# Redesigning a four-helix minibinder against bacterial HPPK

The target is 2-amino-4-hydroxy-6-hydroxymethyldihydropteridine pyrophosphokinase, or HPPK, from bacteria.

Target sequence: MNLVYIGLGSNMDDRARNIRTAIEHMRNSKGLKVLRVSSFYRTEPMGYEDQDWFLNAAAEVSSSLLPLQVLDLLQSIEQKMERSTPIKWGPRNIDLDILFFGDKIVEEPDLTIPHPLVEQRRFVLEPLAELAPNGIHPIHQKTFQELLDELGTAQKVEKIQGDS

Starting minibinder: MSAEELIEAIVEDWSEITRLSKRGGSEAEFDAVRRRIVERFKAYREIGDLVELYVRLDQYGLRFGVRALRKLNAQLERQ

Predicted structure:
């Protein structure tokens, strides 16, 4: 069993419902056990009006599956949740990413773990550090909290206040 | 083109993807815009770091997941 951190994001329709639906799909999947889910975090892109804002969260899961099997599973969940015909490089109602898979480092054409942008994205580090402030990035050898602190607050990210 | 000009061009091209989607654009029209975006990424790679580009594009809501990054990187390496 491996401890896996999964990023969730949505920028269309009922974003919170989309994230919760994806979590339920993971809970119903063989080989994954959802342990904890972070608060939701909102970001507003520049140059867009109210419709293009994002909601993000992270999930801590226990996996008996291999990294590529988890990737395939997450991709199948994304496919199930597509509204209609997806537009390549267009908006999608849910994005699911493997952020970390234990302390593994995977560098394959099809899969990169840890997620290559995790330490650069406040909307990923905020929910991740909420769940696991003392978790270690296996390449940088820094805690998730240290990575968040080093990134700073230039990227605007708002934690949604409410019952989780 | 400068880094700023390339970013602005990518954002405009991505807006075109959205417009094509709404009016029911052809696959050829989508492919033409996507190829233009790839060329701008290649140009940015010559003057900067693609990781930095991805992070700056996040500000405009152009967020690349691992799958999209993998596909884009493969296209950049073919040329």
């Amino acid at each position: 069993m491996n401890l896996v951190y999964i990023g969730l994001g949505s920028n269309m329709d009922d974003r919170a419902r989309n994230i919760r639906t994806a979590i339920e799909h993971m809970r119903n999947s063989k080989g994954l056990k959802v342990l904890r889910v972070s608060s939701f975090y909102r970001t507003e892109p520049m140059g867009y009006e109210d419709q293009d804002w994002f909601l993000n969260a992270a999930a801590e899961v226990s996996s008996s599956l291999l990294p590529l099997q988890v990737l395939d599973l997450l991709q199948s969940i994304e496919q199930k949740m597509e509204r209609s015909t997806p537009i390549k490089w267009g908006p999608r109602n849910i994005d699911l990413d493997i952020l970390f898979f234990g302390d593994k480092i995977v560098e394959e054409p099809d899969l990169t773990i840890p997620h290559p942008l995790v330490e650069q994205r406040r909307f990923v580090l905020e929910p991740l550090a909420e769940l696991a402030p003392n978790g270690i990035h296996p390449i940088h050898q820094k805690t998730f909290q240290e990575l968040l602190d080093e990134l700073g607050t230039a990227q605007k990210v708002e934690k949604i206040q409410g019952d989780s | 083109m400068s880094a700023e000009e390339l970013i602005e061009a990518i954002v405009e091209d991505w807006s075109e993807i959205t417009r094509l989607s709404k009016r029911g654009g052809s696959e050829a029209e989508f492919d033409a815009v996507r190829r233009r975006i790839v060329e701008r990424f290649k140009a940015y790679r010559e003057i900067g770091d693609l990781v930095e580009l991805y992070v700056r594009l996040d500000q405009y809501g152009l967020r690349f997941g691992v799958r999209a990054l993998r596909k884009l990187n493969a296209q950049l390496e073919r040329q």

Every structure here is a computer model, and every outcome comes from comparing scores on such models, not from a measurement.

## 1. E27M and R67F

The starting design is the first template. Its E27, on helix 2, has no steady contact with the target. Its R67, on helix 4, does more: it lies against the target's Q75, forms a salt bridge with E78, and sits rather close to the like-charged R92. Does predicted binding rise after E to M at position 27 and R to F at position 67?

No, it is predicted to fall, and the template stays as it was. M27 still finds no steady contact, while F67 only grazes Q75. A likely reason is that phenylalanine has no charge to pair with E78, though the two edits are not separated here.

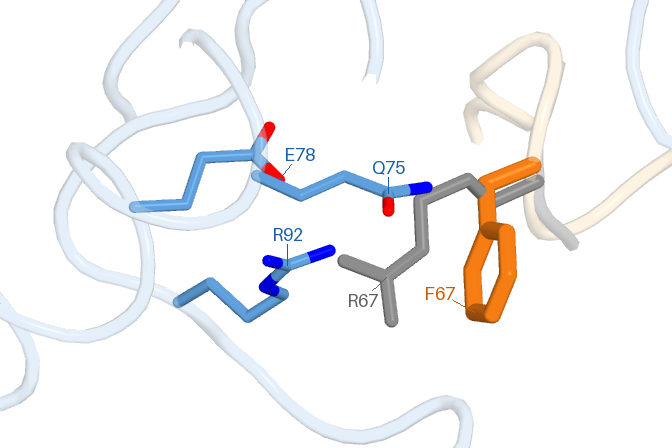
Close-up of R67F near the target's Q75, E78 and R92, with the old side chain in gray, the new one in orange and target residues in blue. In every panel, a dashed line is a polar contact in that particular model; the text goes by what most predictions agree on, which may be fewer bonds.

## 2. Q59V and R63V

Q59, late in helix 3, rests on the target's M46 and shares a backbone-to-backbone hydrogen bond with it. R63, at the start of helix 4, hydrogen-bonds to T43 and N56 and lies against F54 and F123. Is the mutant with Q to V at position 59 and R to V at position 63 expected to keep, gain or lose binding?

It is likely to lose binding, so the starting design remains the template. V59 keeps the M46 contacts and adds Q155, but V63 is left with only a faint touch on D95. The binder also shifts in its modelled pose, and K22 picks up a salt bridge with D52. The probable weak point is position 63, where valine cannot make arginine's hydrogen bonds.

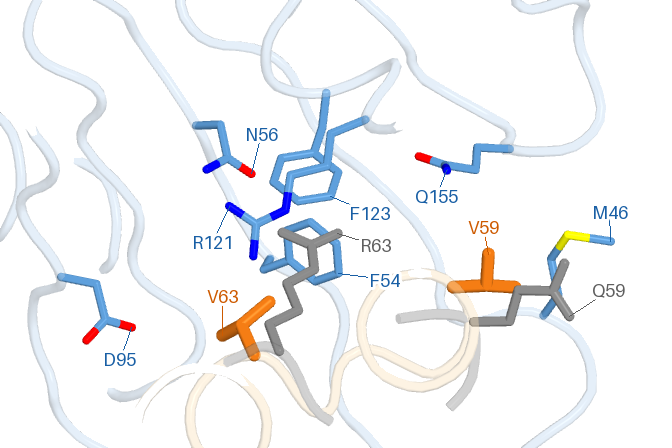
Close-up of R63V and Q59V, with the target's M46, F54, N56, D95, R121, F123 and Q155.

## 3. L62Q

L62 sits in the loop between helices 3 and 4, with no steady contact to the target. Quick check on L to Q at position 62: gain, loss or wash?

A gain, and a large one by prediction. This mutant becomes the new template. Q62 now hydrogen-bonds to the target's Q51, which leucine's nonpolar side chain could not do. That may be part of the reason, but the whole pose shifts too: V51 reaches Q120, Y60 meets G47 and F64 meets N11, while R70 loses P109 and L72 loses W89.

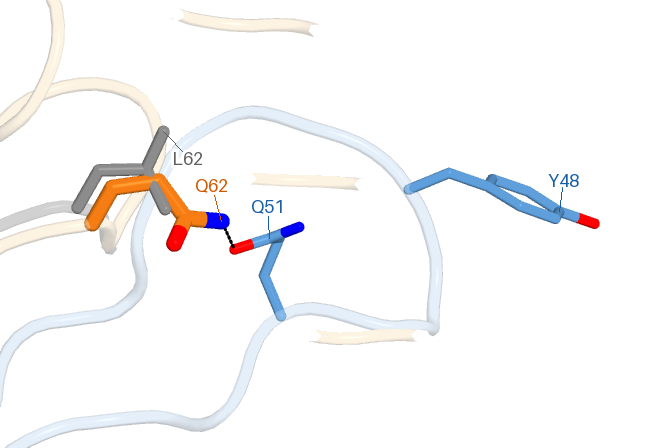
Close-up of L62Q beside the target's Y48 and Q51.

## 4. G61A and F64L

G61, in the same loop, lightly touches the target's P45, Q51 and F54. F64, near the start of helix 4, now lies against N11, P91, R92 and D95. Does predicted binding rise after G to A at position 61 and F to L at position 64?

No, it is predicted to fall a long way, and the L62Q design stays the template. A61 settles against P45. L64 keeps P91 and R92 but gives up N11 and D95, and elsewhere V38 loses W89. These are modest changes for so large a drop, so the contacts don't really explain it, nor do they say which edit matters more.

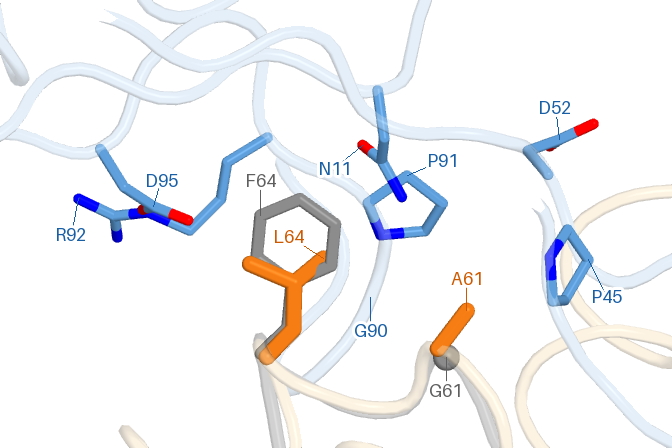
Close-up of F64L and G61A, with the target's N11, P45, D52, G90, P91, R92 and D95.

## 5. T18N

T18, on helix 1, has no steady contact with the target. Would the mutant with T to N at position 18 be expected to keep, gain or lose binding?

It is likely to keep it, with no real change predicted, so the template is not replaced. N18 manages only a light touch on the target's P91. Swapping one small polar side chain for another at the edge of the interface probably changes too little to matter.

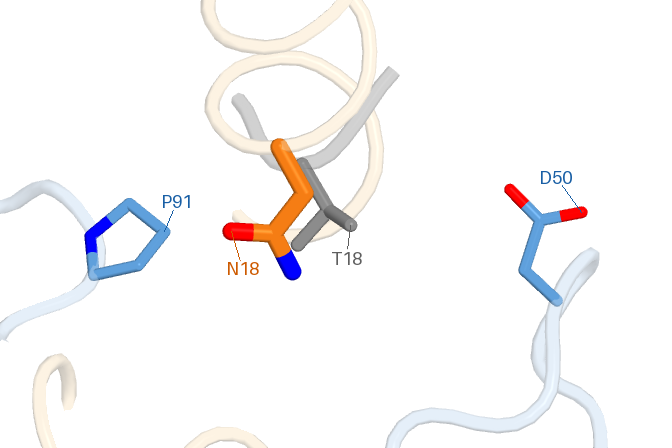
Close-up of T18N near the target's D50 and P91.

## 6. D58N and F64L

D58, on helix 3, forms a salt bridge with the target's R121 and lies against F123. F64 has the same four neighbors as before: N11, P91, R92 and D95. D to N at position 58 together with F to L at position 64: gain, loss or wash?

A loss, predicted to be large, and the template holds. The model no longer places this mutant on the target with any confidence, so there are no new contacts worth reading. Asparagine has no negative charge to offer R121, which may contribute, but F64L is present too and the two can't be told apart.

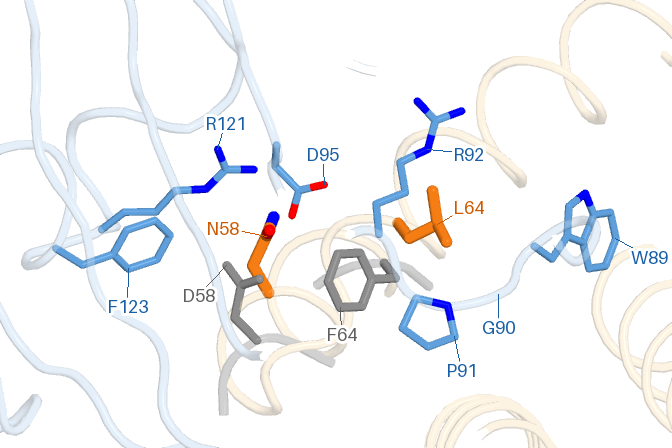
Close-up of F64L and D58N, with the target's W89, G90, P91, R92, D95, R121 and F123.

## 7. V51I

V51, on helix 3, rests against the target's Q120. Does predicted binding rise after V to I at position 51?

No, it stays flat, and the template is kept. I51 holds Q120 and also reaches L117. Elsewhere, R19 gains a salt bridge with D50 while R63 loses its hydrogen bond to T43. Valine and isoleucine are both nonpolar and close in size, which probably accounts for the small effect.

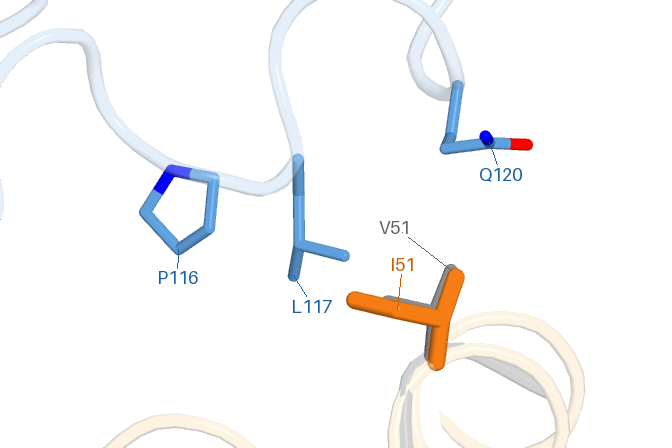
Close-up of V51I with the target's P116, L117 and Q120.

## 8. F64N

Here F64 is changed on its own, again starting from its contacts with the target's N11, P91, R92 and D95. Is the mutant with F to N at position 64 expected to keep, gain or lose binding?

It is likely to keep it, at about the same predicted level, and the template does not change. The contacts are quite different, though. N64's side chain hydrogen-bonds to the backbone of W89 and G90 and sits against G90, while R63 drops its bond to T43. Perhaps the polar contacts make up for the lost aromatic surface.

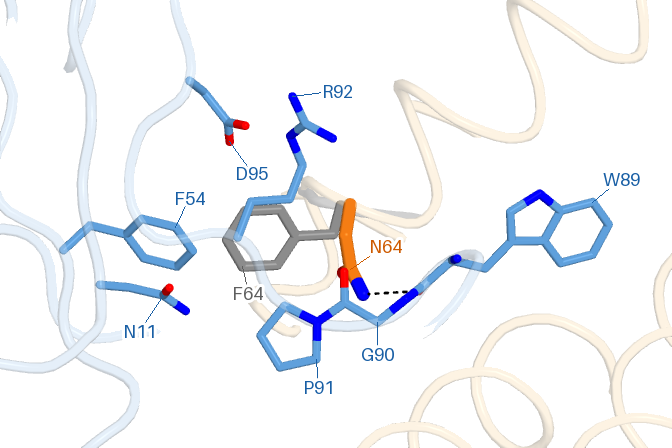
Close-up of F64N with the target's N11, F54, W89, G90, P91, R92 and D95.

## 9. R78Q

R78, near the end of helix 4, lies along the target's P109 and forms a salt bridge with D110. Quick check on R to Q at position 78: gain, loss or wash?

A wash, by prediction, so the template carries on. Q78 keeps P109 but, being uncharged, gives up the salt bridge, and R63 again loses T43. The inference is that the D110 pairing adds little at this end of the helix.

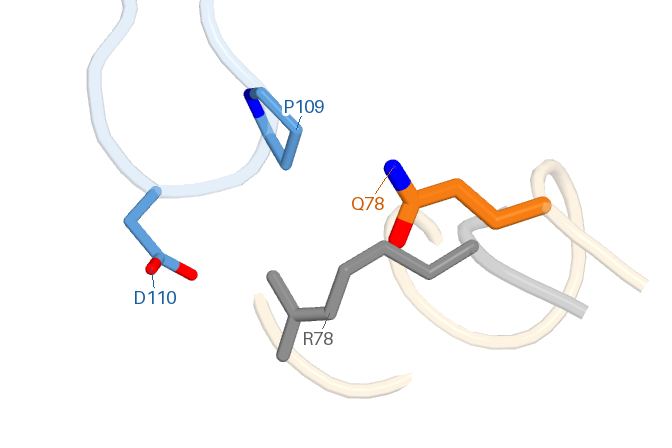
Close-up of R78Q beside the target's P109 and D110.

## 10. A68P

A68, on helix 4, fits against the target's W89. Does predicted binding rise after A to P at position 68?

No, it stays flat, and the template remains. P68 still meets W89, and so now does F64, which lets go of N11 and R92. R67 gains a hydrogen bond to the backbone of L96, and R63 loses T43. Proline often disturbs a helix, so the flat result is a little surprising; the retained W89 contact may help.

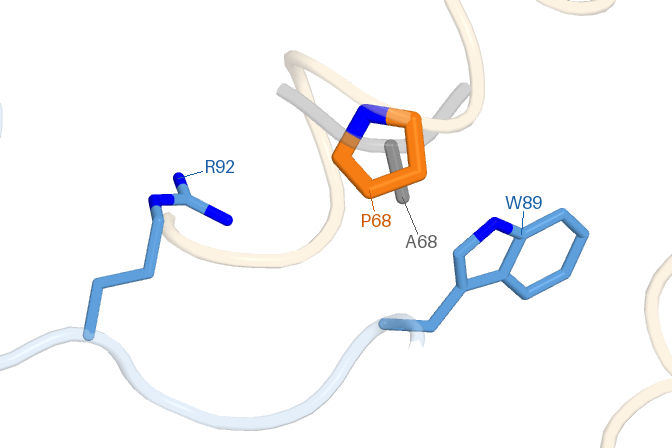
Close-up of A68P with the target's W89 and R92.

## 11. F64N and R70L

F64N returns, now with a partner. F64 still touches the target's N11, P91, R92 and D95. R70, further along helix 4, hydrogen-bonds to H115 and rests on P116. Is the mutant with F to N at position 64 and R to L at position 70 expected to keep, gain or lose binding?

It is likely to gain, by a plain margin, and it becomes the new template. N64 hydrogen-bonds to the backbone of W89 and sits against G90 and P91. L70 keeps P116 without the bond to H115, and R67 picks up R92 and the backbone of L96. F64N alone was flat, so the gain seems to need R70L, alone or in combination. Leucine's nonpolar side chain plausibly suits the proline.

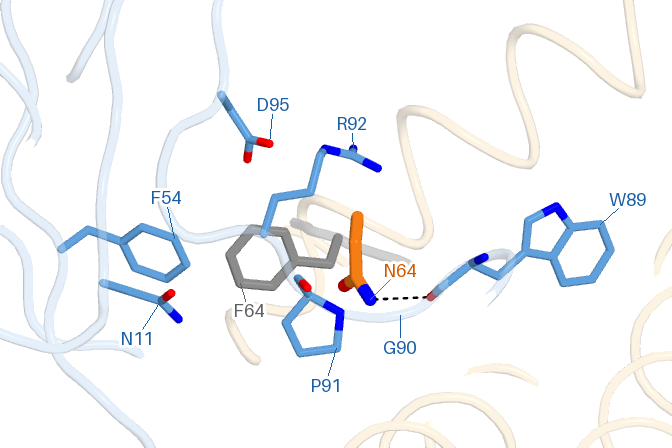
Close-up of F64N with the target's N11, F54, W89, G90, P91, R92 and D95.

## 12. D58E and N64V

In the new template, D58 holds its salt bridge with the target's R121, and N64 has its bond to the W89 backbone plus G90 and P91. D to E at position 58 with N to V at position 64: gain, loss or wash?

A loss, by prediction, and the template stands. E58 keeps the salt bridge and touches F123 as well. V64 rests on W89 and G90 but cannot hydrogen-bond through its side chain, which may hurt. V55 also loses Q120, and R67 loses R92. The pair leaves the blame unassigned.

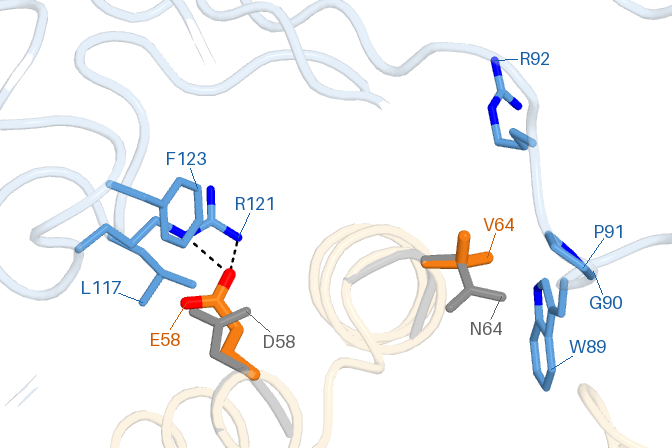
Close-up of N64V and D58E, with the target's W89, G90, P91, R92, L117, R121 and F123.

## 13. R63Y and A68F

R63 bonds to the target's T43 and N56 and lies against F54 and F123, while A68 sits on W89. Does predicted binding rise after R to Y at position 63 and A to F at position 68?

No, it is predicted to fall far, and the template is unchanged. Y63 keeps both phenylalanines but neither hydrogen bond, and F68 still meets W89. Nearby, R34 loses K88 and S21 loses P91. Phenylalanine is much larger than alanine, so crowding is one possible reason, though the edits are not separated.

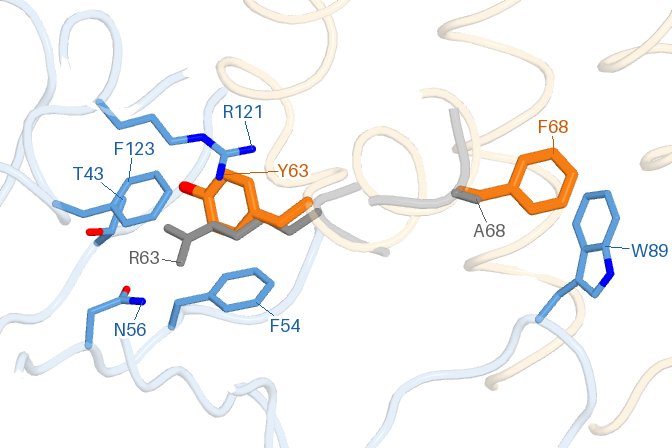
Close-up of R63Y and A68F, with the target's T43, F54, N56, W89, R121 and F123.

## 14. Q62N and R78I

Q62 now has only a slight contact with the target's Q51, and R78 rests on P109. Is the mutant with Q to N at position 62 and R to I at position 78 expected to keep, gain or lose binding?

It is likely to lose binding, and the template stays in place. On paper the contacts look good: N62 hydrogen-bonds to the backbone of W89 and meets G90 and P91, and I78 keeps P109. V55 does lose Q120, but that is thin evidence, and the contacts don't explain the drop.

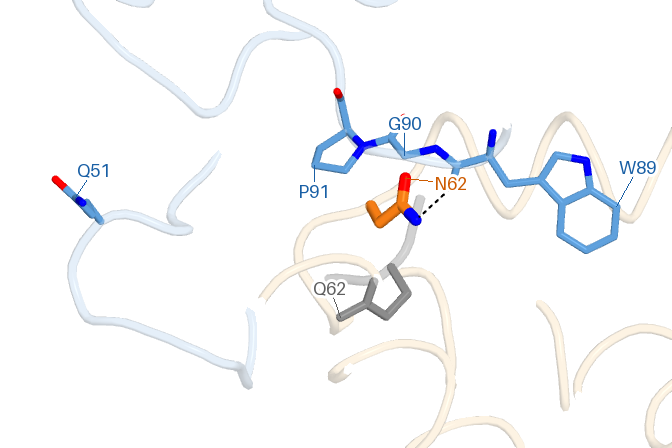
Close-up of Q62N with the target's Q51, W89, G90 and P91.

## 15. A68V

A68 again, this time alone, and again against the target's W89. A to V at position 68: gain, loss or wash?

A loss, predicted to be large, so the template survives. The pose shifts, V68 has no steady contact, R63 loses T43, and N64 loses G90 and P91. Valine's extra bulk may be unwelcome here, but proline is bulkier than alanine too and was flat in the earlier template, so size can't be the whole story.

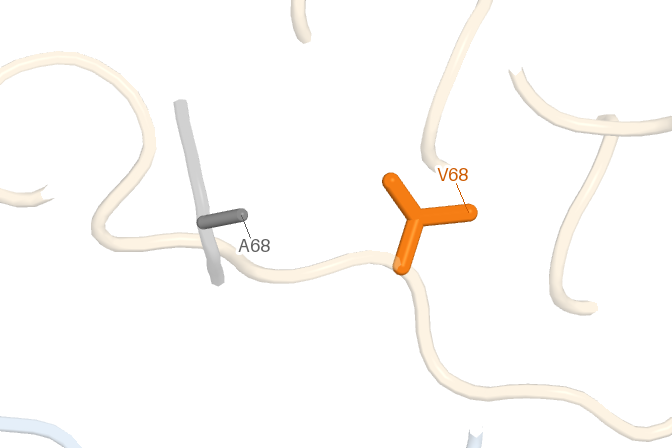
Close-up of A68V, with the old binder laid onto the new pose and no target residue close enough to be drawn.

## 16. D58E

D58 and its salt bridge with the target's R121 come up once more, now without a second edit. Does predicted binding rise after D to E at position 58?

No, it falls, and the template is retained. E58 keeps the charge and the salt bridge, and adds contact with F123. The contacts don't show why this is worse; the longer side chain may simply fit less well.

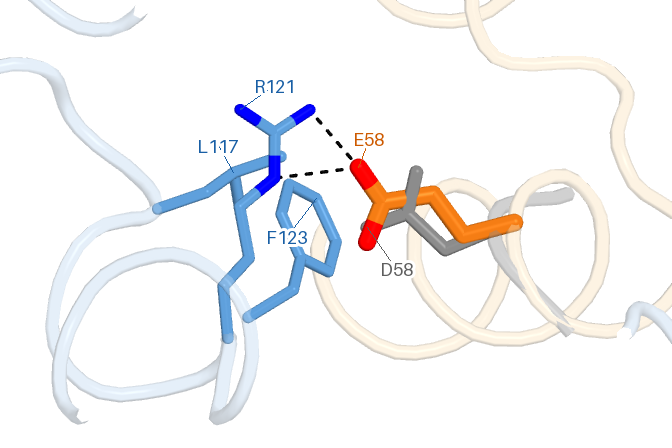
Close-up of D58E with the target's L117, R121 and F123.

## 17. L72W

L72, on helix 4, only brushes the target's W89. Is the mutant with L to W at position 72 expected to keep, gain or lose binding?

It is likely to keep it, at about the same level, and the template is not displaced. W72 finds no steady contact of its own, while L70 reaches L117 and Q75 of the binder meets P109 and D110. With so little contact before or after, a flat result is unsurprising.

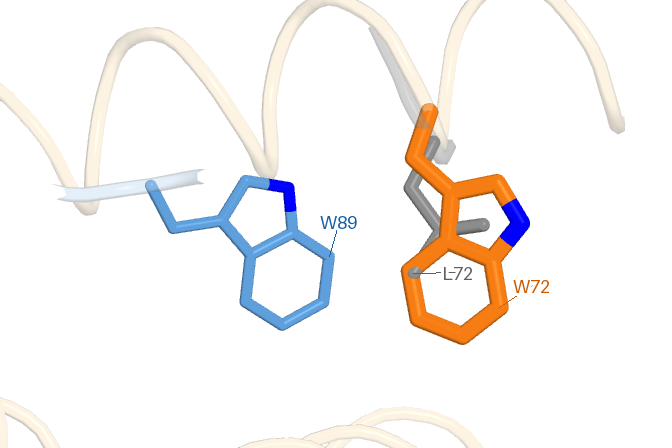
Close-up of L72W near the target's W89.

The best design overall is therefore the template from trial 11, which carries L62Q, F64N and R70L and is predicted to be far better than the start.

Final minibinder: MSAEELIEAIVEDWSEITRLSKRGGSEAEFDAVRRRIVERFKAYREIGDLVELYVRLDQYGQRNGVRALLKLNAQLERQ

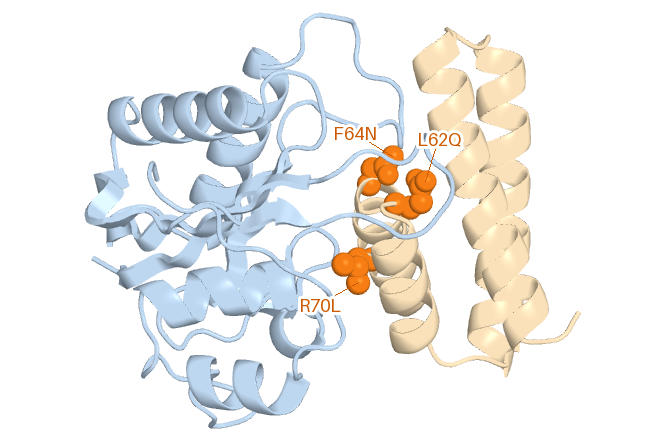
The whole final complex, with the target in pale blue, the binder in pale orange, and the side chains that differ from the start as orange spheres.

## What HPPK wants from a binder

The predictions favor a nonpolar surface around the target's W89, with charged and polar side chains placed around it. In the final model W14, I37, V38 and A68 of the binder all meet W89, and F30 covers I87. Of these, only A68 was tested. Alanine is the safe choice there: valine is predicted to be much worse, phenylalanine did badly alongside R63Y, and proline was neutral only in an earlier template.

Arginine looks valuable at positions 63 and 67. The first reaches T43 and N56 while lying on F54 and F123; the second pairs with the acidic E78, D95 and D97. Replacing either came with a predicted loss, though always with another edit present. At position 58, aspartate is favored opposite R121. Glutamate alone is predicted to be worse, so a negative charge is not enough.

Position 62 favors glutamine over leucine, by a large predicted margin. Asparagine there is doubtful, having been tried only with R78I. At position 64, asparagine can bond to the W89 backbone, but its benefit appeared only with leucine at position 70, beside P116. Leucine or valine at 64 turned up only in losing pairs, so both are best avoided without a cleaner test.

Positions 18, 51 and 72 tolerated the single edits tried, as did 78 when changed to glutamine. They are reasonable places to vary for other purposes, but the predictions give little reason to expect stronger binding from them.